# Loop and helix contacts of a 70-residue minibinder on an Xcc1710-like domain

The target is an Xcc1710-like domain-containing protein from Chromatiales; the sequence shown may be one domain of it.

Target sequence: MRFTLDNHPTANLVTGLTRDGIHVGERFFGSSLILSASALFADWAATDVATLDLEALAPALQMDPEILILGTGAQIRFPESALYAALAARDIGLEVMDTAAACRTYNVLVTEERPVVAALILS

Starting binder sequence: DDDDEINFRDDNLEQLLEDFDRSFEALAEYMFQEADPDFDPSDPENRRILRKVFKAFATIAEIILRRLAR

Folding the sequences together gives this model.
Amino acid sequence: MRFTLDNHPTANLVTGLTRDGIHVGERFFGSSLILSASALFADWAATDVATLDLEALAPALQMDPEILILGTGAQIRFPESALYAALAARDIGLEVMDTAAACRTYNVLVTEERPVVAALILS
Amino acid sequence: DDDDEINFRDDNLEQLLEDFDRSFEALAEYMFQEADPDFDPSDPENRRILRKVFKAFATIAEIILRRLAR
Repeated sequence: MRFTLDNHPTANLVTGLTRDGIHVGERFFGSSLILSASALFADWAATDVATLDLEALAPALQMDPEILILGTGAQIRFPESALYAALAARDIGLEVMDTAAACRTYNVLVTEERPVVAALILS
Repeated sequence: DDDDEINFRDDNLEQLLEDFDRSFEALAEYMFQEADPDFDPSDPENRRILRKVFKAFATIAEIILRRLAR
């Protein structure tokens, strides 16, 4: 049996979603959060997609995404076009989904080792 | 009600396809009906925005299609 010691750290995968929170691996977070394969920003304060801006997304930008997935809660809600413009200027593709869909899509992209960040709103 | 946990530990390609389809349809409806009135898709800067959004969709679609072909 070939054994590879610590080639890659365990990636952050979203393992569960309830109305009360988000499971990441074996951890539970009772608030909105931002994560990538290697980093996590807990207690993200964003609640309103319509007013979301780069300042609110600063933790996501620090994780260096090529794709940013915004999970908007139980229903898909779109931010203003100015946010799309600001992210595109930084070479970031914004994808907007309900939060459950965002979790599934994020996991697939992480598993495929793509530079994805998910910003997940609980609602 | 406490039984409403969604478990993401298993692959669910059918749900991924539904997620992708719903997200793409919602974006199309938003751009057609709810888009910022100042967003002109013939503007070169706005075309750059559209290319980034569509490239991200294309990346997601590629992965889904590869897994379906397995």

## The site and the starting contacts

All structures and binding effects reported here are computed, not measured in the laboratory. The target's site runs from a strand at Thr15 to Leu17, past Phe78 and Tyr84, to a second strand at Gly93 to Met97 and a helix carrying Arg104, Val108 and Glu112. The binder meets it with an N-terminal loop and two helices. In the starting model, binder Ile6 and Phe8 pair through their backbones with target Leu17 and Thr15. Helix 1 crosses target Arg104 and Phe78, and helix 2 runs from target Tyr84 past Glu95 to Glu112. Each round is compared with the parent sequence, meaning the best design so far.

## N-terminal loop and helix 2

As a result of I6L, F8L, A56S and I63S, predicted affinity increases, and all four mutations are carried forward. Leu6 and Leu8 keep the backbone pairing of the residues they replace, and Leu8 gives up only the contact with target Leu17. On helix 2, Ser56 stays against target Ile67 and Glu95, while Ser63 trades packing on target Val108 and Arg114 for a hydrogen bond to Arg114. A likely factor is that small polar side chains suit this charged end of the site, but the four mutations are not separated.

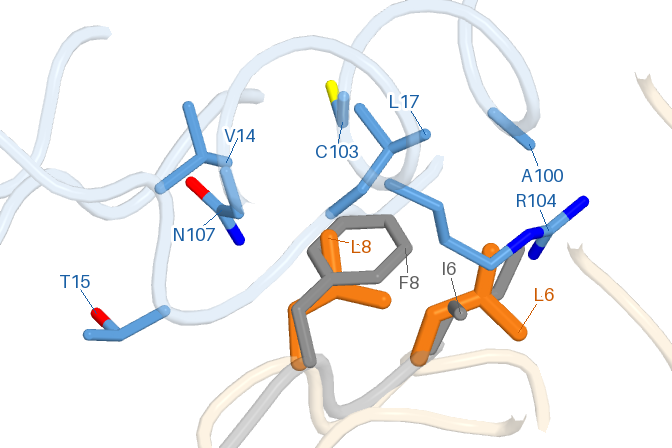
F8L and I6L beside target residues Val14, Thr15, Leu17 and Arg104, with the old side chains in gray, the new ones in orange and the target's residues in blue. Each close-up shows one of several predicted models, with close polar atoms joined by dashes; some don't hold up in repeat predictions, and the text doesn't count them.

Per the model, L27M, F39Y, F57L and S63P together probably lower affinity for the target by a large margin, so the parent sequence stands. Met27 reaches target Tyr84 as well as Phe78, Leu57 keeps the contacts of Phe57 with target Glu95, and residue 39 touches nothing steadily before or after. Pro63 loses the hydrogen bond that Ser63 makes to target Arg114. Proline also fits poorly within a helix, which may contribute, though no mutation is tested alone.

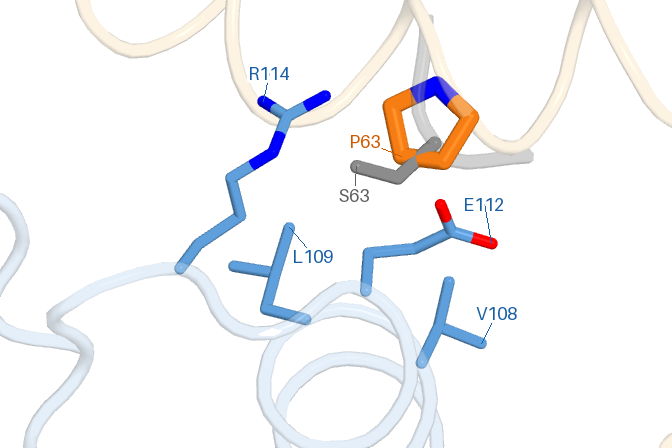
S63P beside target residues Val108, Leu109, Glu112 and Arg114.

Introduced into the parent sequence, D19E, P41L and R67E produce a large predicted loss in binding and are not kept. Glu19 holds the salt bridge to target Arg104 but loses contact with target Ala101, and residue 41 has no steady contact either way. Arg67 rests on target Thr111; Glu67 instead sits near target Glu112, a like charge. That repulsion may cost something, but this combination cannot show how much.

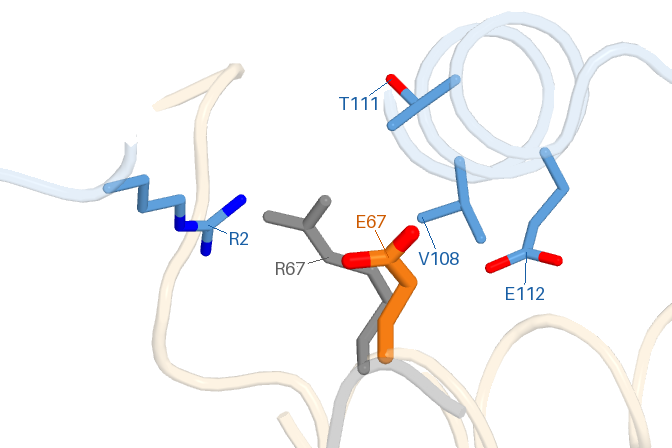
R67E beside target residues Arg2, Val108, Thr111 and Glu112.

L8S, tested alone, is annotated as probably a much worse binder, and Leu8 stays. Leu8 lies against target Val14, Thr15, Gly16, Cys103 and Arg104 and pairs with Thr15 through its backbone. Ser8 keeps no steady contact, and the neighboring backbone pairing of binder Leu6 with target Leu17 disappears too. The likely reason is that serine is too small and polar to replace leucine's hydrophobic packing here.

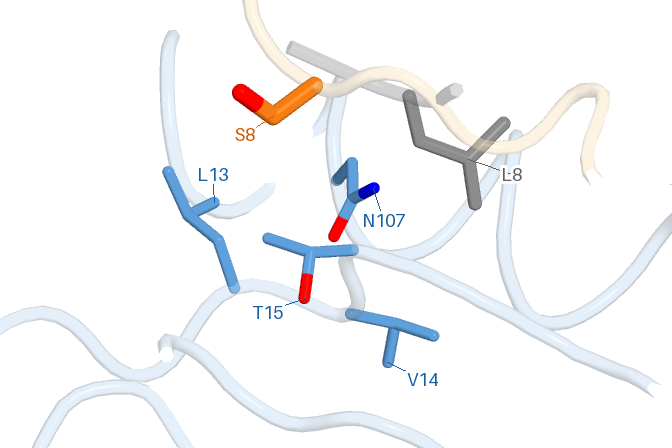
L8S beside target residues Leu13, Val14, Thr15 and Asn107, with the old binder laid onto the new pose.

## The middle of both helices

The predicted verdict on E5D, D19E and S23A is strongly reduced binding, and the parent sequence is retained. Asp5 still touches target Thr18, and Glu19 still rests on target Ala101 and bridges to Arg104. Ala23 settles against target Met97, where Ser23 makes only light contact with Ile76, Val96 and Met97. Nearby, binder Ala26 loses target Ile76. These small shifts do not account for so large a drop.

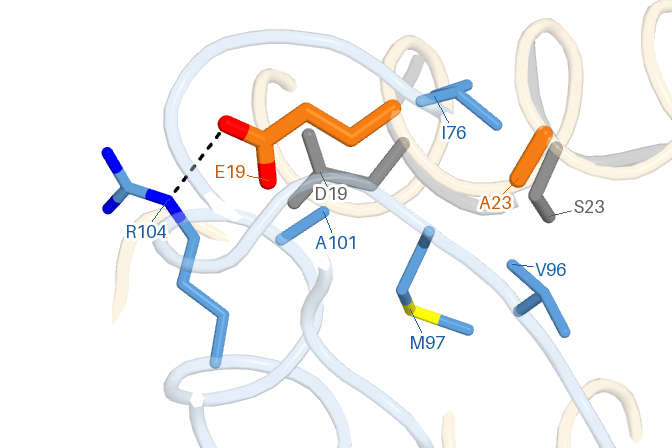
D19E and S23A beside target residues Ile76, Val96, Met97, Ala101 and Arg104.

With K52Y and R67E in place, the binder is predicted to bind the target far less readily, and neither mutation is kept. Lys52 forms a salt bridge with target Asp91 and bonds to that residue's backbone; Tyr52 retains a hydrogen bond to Asp91 but no charge pairing. Binder Arg48 now bridges to Asp91 instead. Glu67 again lies near target Glu112. Since Asp91 keeps a partner, the contacts leave much of the loss unexplained.

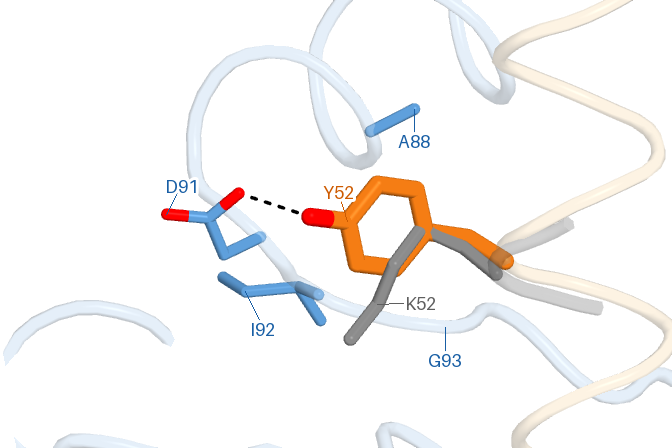
K52Y beside target residues Ala88, Asp91, Ile92 and Gly93.

As a result of L27N, I60T and R67E, predicted affinity increases, and the three mutations join the parent sequence. Leu27 touches only target Phe78. Asn27 keeps that contact, adds Val96 and hydrogen-bonds to the Val96 backbone. Thr60 exchanges Ile60's packing on target Glu95, Thr105 and Leu109 for a hydrogen bond to Glu95. Glu67 still faces the like charge of target Glu112. The new polar bonds may outweigh the lost packing, but the round does not divide the credit.

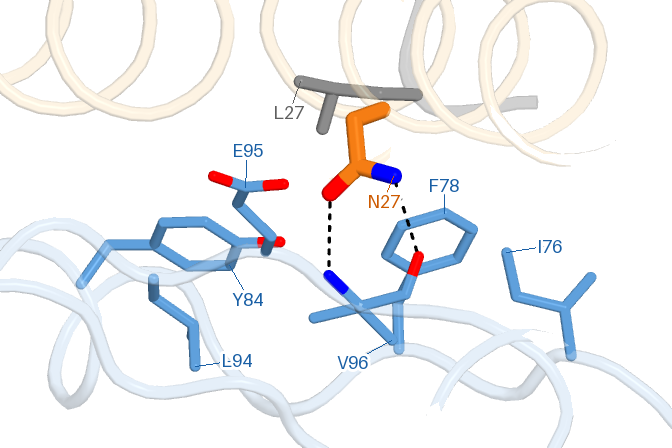
L27N beside target residues Phe78, Tyr84, Glu95 and Val96.

## Helix 2 along Tyr84, Asp91 and Glu95

Per the model, A26S, K52E, V53T and R70A together probably do not alter affinity for the target, and they are not carried forward. Ser26 and Thr53 touch the target more lightly than Ala26 and Val53, which rest on target Phe78 and Tyr84. Glu52 loses the salt bridge to target Asp91 and faces a like charge, while Ala70 gives up Arg70's bridge to target Glu112. New contacts from binder Glu45 to target Ala85 and from Arg48 to Ala88 may offset these losses.

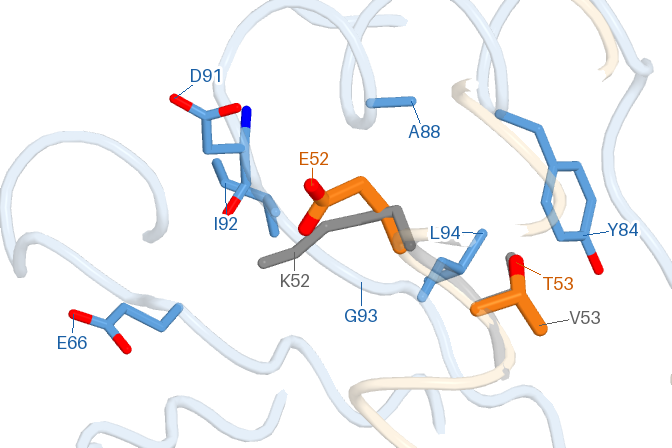
K52E and V53T beside target residues Tyr84, Ala88, Asp91 and Leu94.

Introduced into the parent sequence, N27L, I49Y and F57D produce a large predicted loss in binding, so the parent is unchanged. Leu27 loses the hydrogen bond to the target's Val96 backbone. Tyr49 no longer reaches target Ala85 and Ala88, and Asp57 leaves target Glu95. The whole pose shifts, breaking the backbone pairing of binder Leu6 and Leu8 as well. A negative charge placed near Glu95 may be one cause, but the three mutations remain entangled.

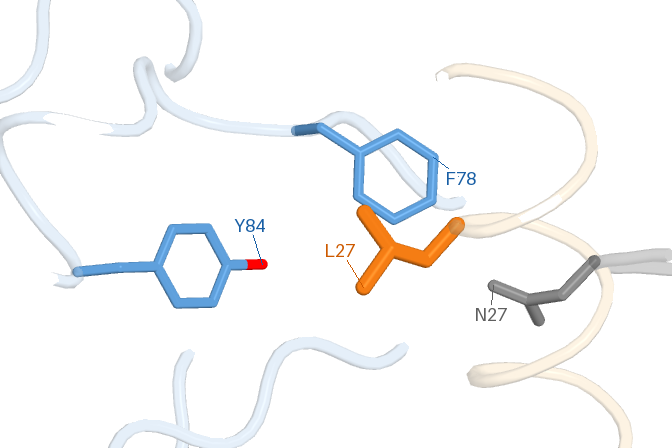
N27L beside target residues Phe78 and Tyr84, with the old binder laid onto the new pose.

M31L and K52Y are together annotated as probably a better binder, and both are carried forward. Leu31 keeps Met31's contact with target Tyr84. Tyr52 rests on target Ala88 and Asp91 and hydrogen-bonds to Asp91, while binder Arg48 supplies the salt bridge that Lys52 gives up. The same exchange at Asp91 accompanies the earlier loss with K52Y, so it cannot by itself explain the gain. The parent now differs at positions 27 and 60, and M31L is also new, so context may matter.

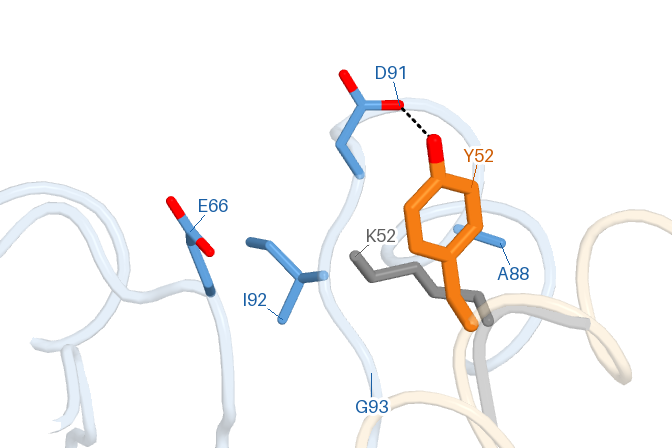
K52Y beside target residues Ala88, Asp91, Ile92 and Gly93.

The predicted verdict on I49L, S56D, T60S and E62Q is strongly reduced binding, and the parent sequence stays. It has Ile49 against target Tyr84 and Ala85, Ser56 and Thr60 hydrogen-bonded to target Glu95, and Glu62 bridged to target Arg114. With the four mutations, the model no longer places the binder reliably, so no new contacts can be read. Asp56 would bring a negative charge towards Glu95, a plausible but unisolated problem.

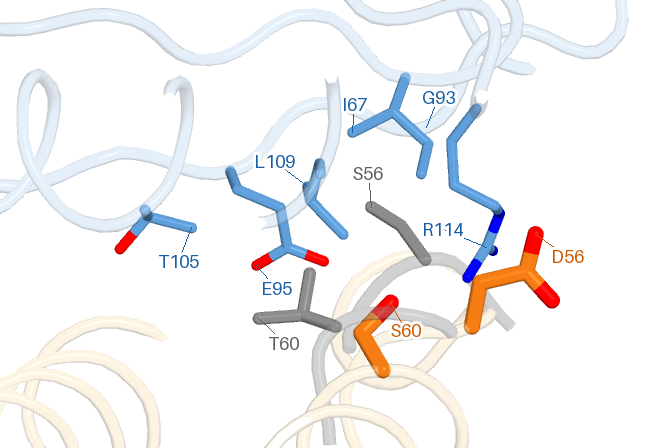
S56D and T60S beside target residues Ile67, Gly93, Glu95 and Thr105.

## Both helices and the N-terminal loop

With F20V in place, the binder is predicted to bind the target about as before, and Phe20 is retained. Phe20 has no steady target contact, and Val20 only grazes target Thr105. Around it, binder Asp11 gains a salt bridge to target Arg104 while Leu8 loses Gly16 and Cys103. The small effect fits a side chain that contributes little directly.

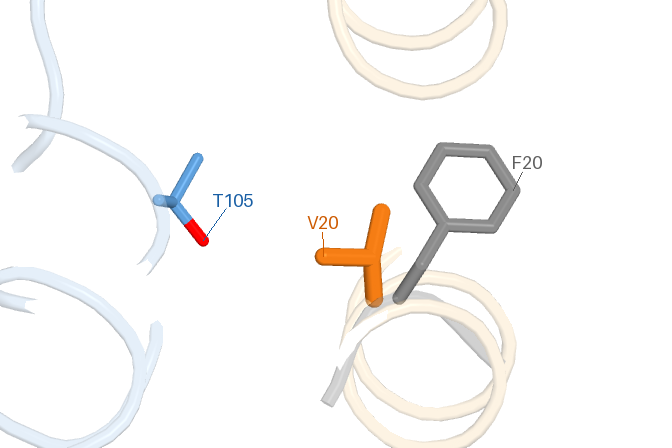
F20V beside target residue Thr105.

As a result of R9H, L16E and S56H, predicted affinity decreases sharply, and none is kept. In the parent sequence, Arg9 bridges to target Glu26, Leu16 lies on target Arg104 and Val108, and Ser56 bonds to target Glu95. The altered binder has no dependable modelled position, so its contacts cannot explain the loss. Histidine's extra bulk at position 56 may be one difficulty, but the round does not isolate it.

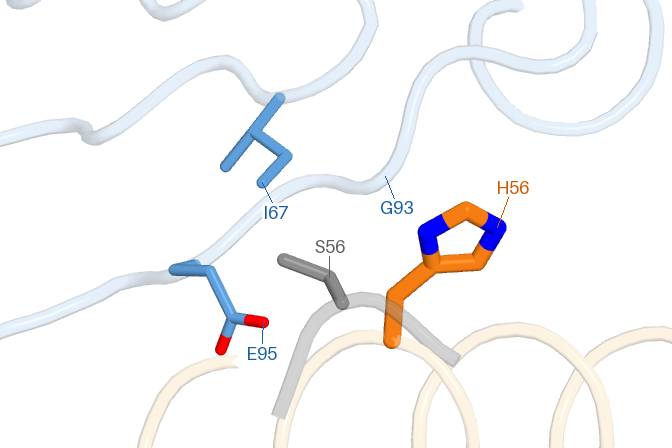
S56H beside target residues Ile67, Gly93 and Glu95.

Per the model, R48K probably does not alter affinity for the target, and Arg48 remains. Lys48 still rests on target Ala88 and bridges to target Asp91, although it loses Arg48's hydrogen bond to the Ala88 backbone. The shared positive charge is the likely reason the change is tolerated.

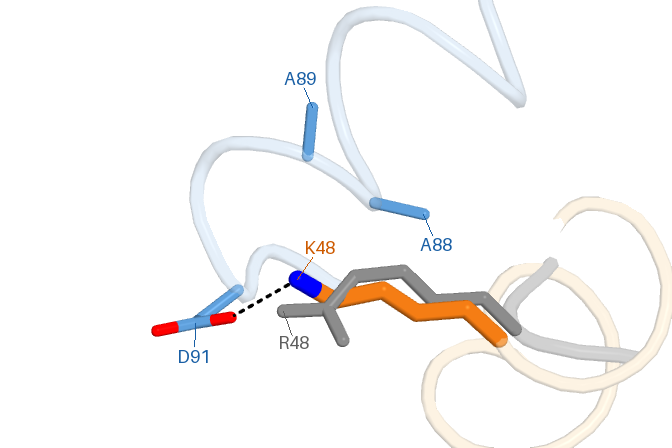
R48K beside target residues Ala88, Ala89 and Asp91.

Introduced into the parent sequence, L16T alone produces a predicted gain in binding and is carried forward. Leu16 rests on target Arg104 and Val108; Thr16 only skims them and Thr105. Binder Glu67 moves its packing from target Val108 to Glu112, and Ser56 loses Ile67. Lost packing cannot explain a gain, so the contacts leave its source open.

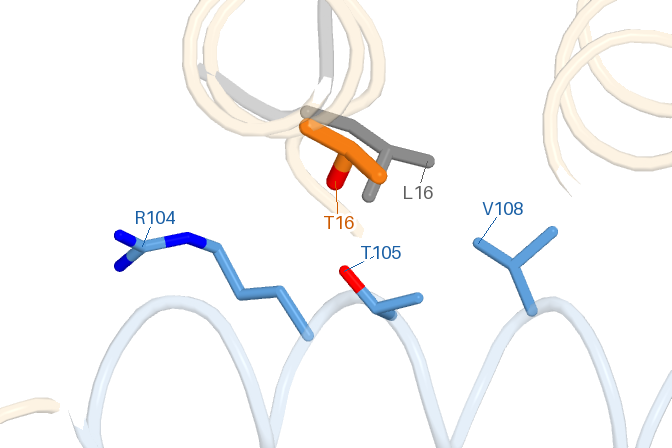
L16T beside target residues Arg104, Thr105 and Val108.

R9S, also tested alone, is annotated as probably a worse binder, and Arg9 stays. Arg9 lies on target Thr15 and forms a salt bridge with target Glu26. Ser9 makes only slight contact with Thr15 and loses the bridge. The missing positive charge opposite Glu26 is the likely cause.

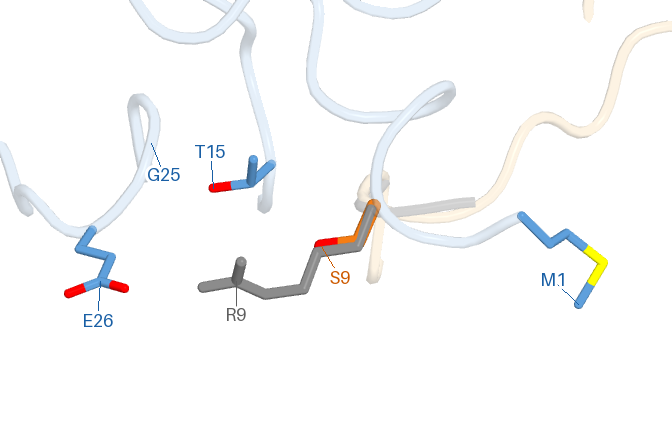
R9S beside target residues Met1, Thr15, Gly25 and Glu26.

## The complete interface

The best design is the parent sequence carrying L16T, predicted to bind far better than the starting binder.

Final binder sequence: DDDDELNLRDDNLEQTLEDFDRSFEANAEYLFQEADPDFDPSDPENRRILRYVFKSFATTAESILRELAR

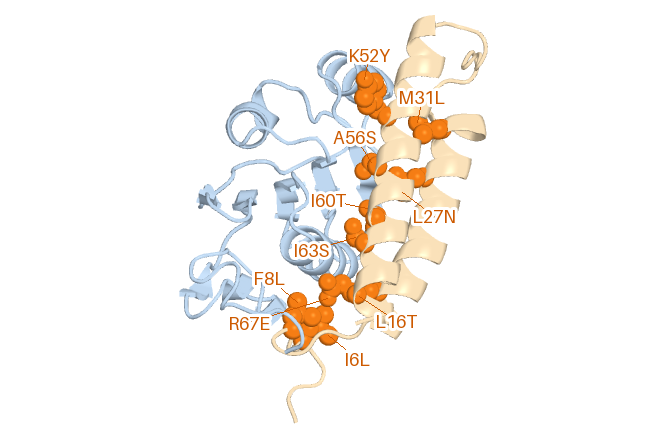
The whole final complex, with the target in pale blue, the binder in pale orange and the side chains that differ from the start as orange spheres.

## What this target wants from a binder

The predictions favor a hydrophobic residue at binder position 8, against target Thr15 and Cys103; leucine serves well and serine fails on its own. Position 9 favors a positive charge opposite target Glu26. Position 16 favors threonine over leucine, for reasons the contacts do not reveal.

On helix 1, asparagine at 27 can bond to the target's Val96 backbone, and leucine at 31 suits Tyr84, though each arrives in a combination. On helix 2, position 48 wants a positive charge for target Asp91. Tyrosine at 52 appears in the best design, but its effect seems to depend on its surroundings. Small, uncharged polar residues at 56, 60 and 63 suit target Glu95 and Arg114, again without individual proof.

It seems wise to avoid proline at 63, and acidic residues at 56 and 57 near Glu95, while remembering that these warnings come from combined mutations. Glutamate at 67 appears in both losing and winning combinations, so its nearness to target Glu112 is no clear reason to exclude it.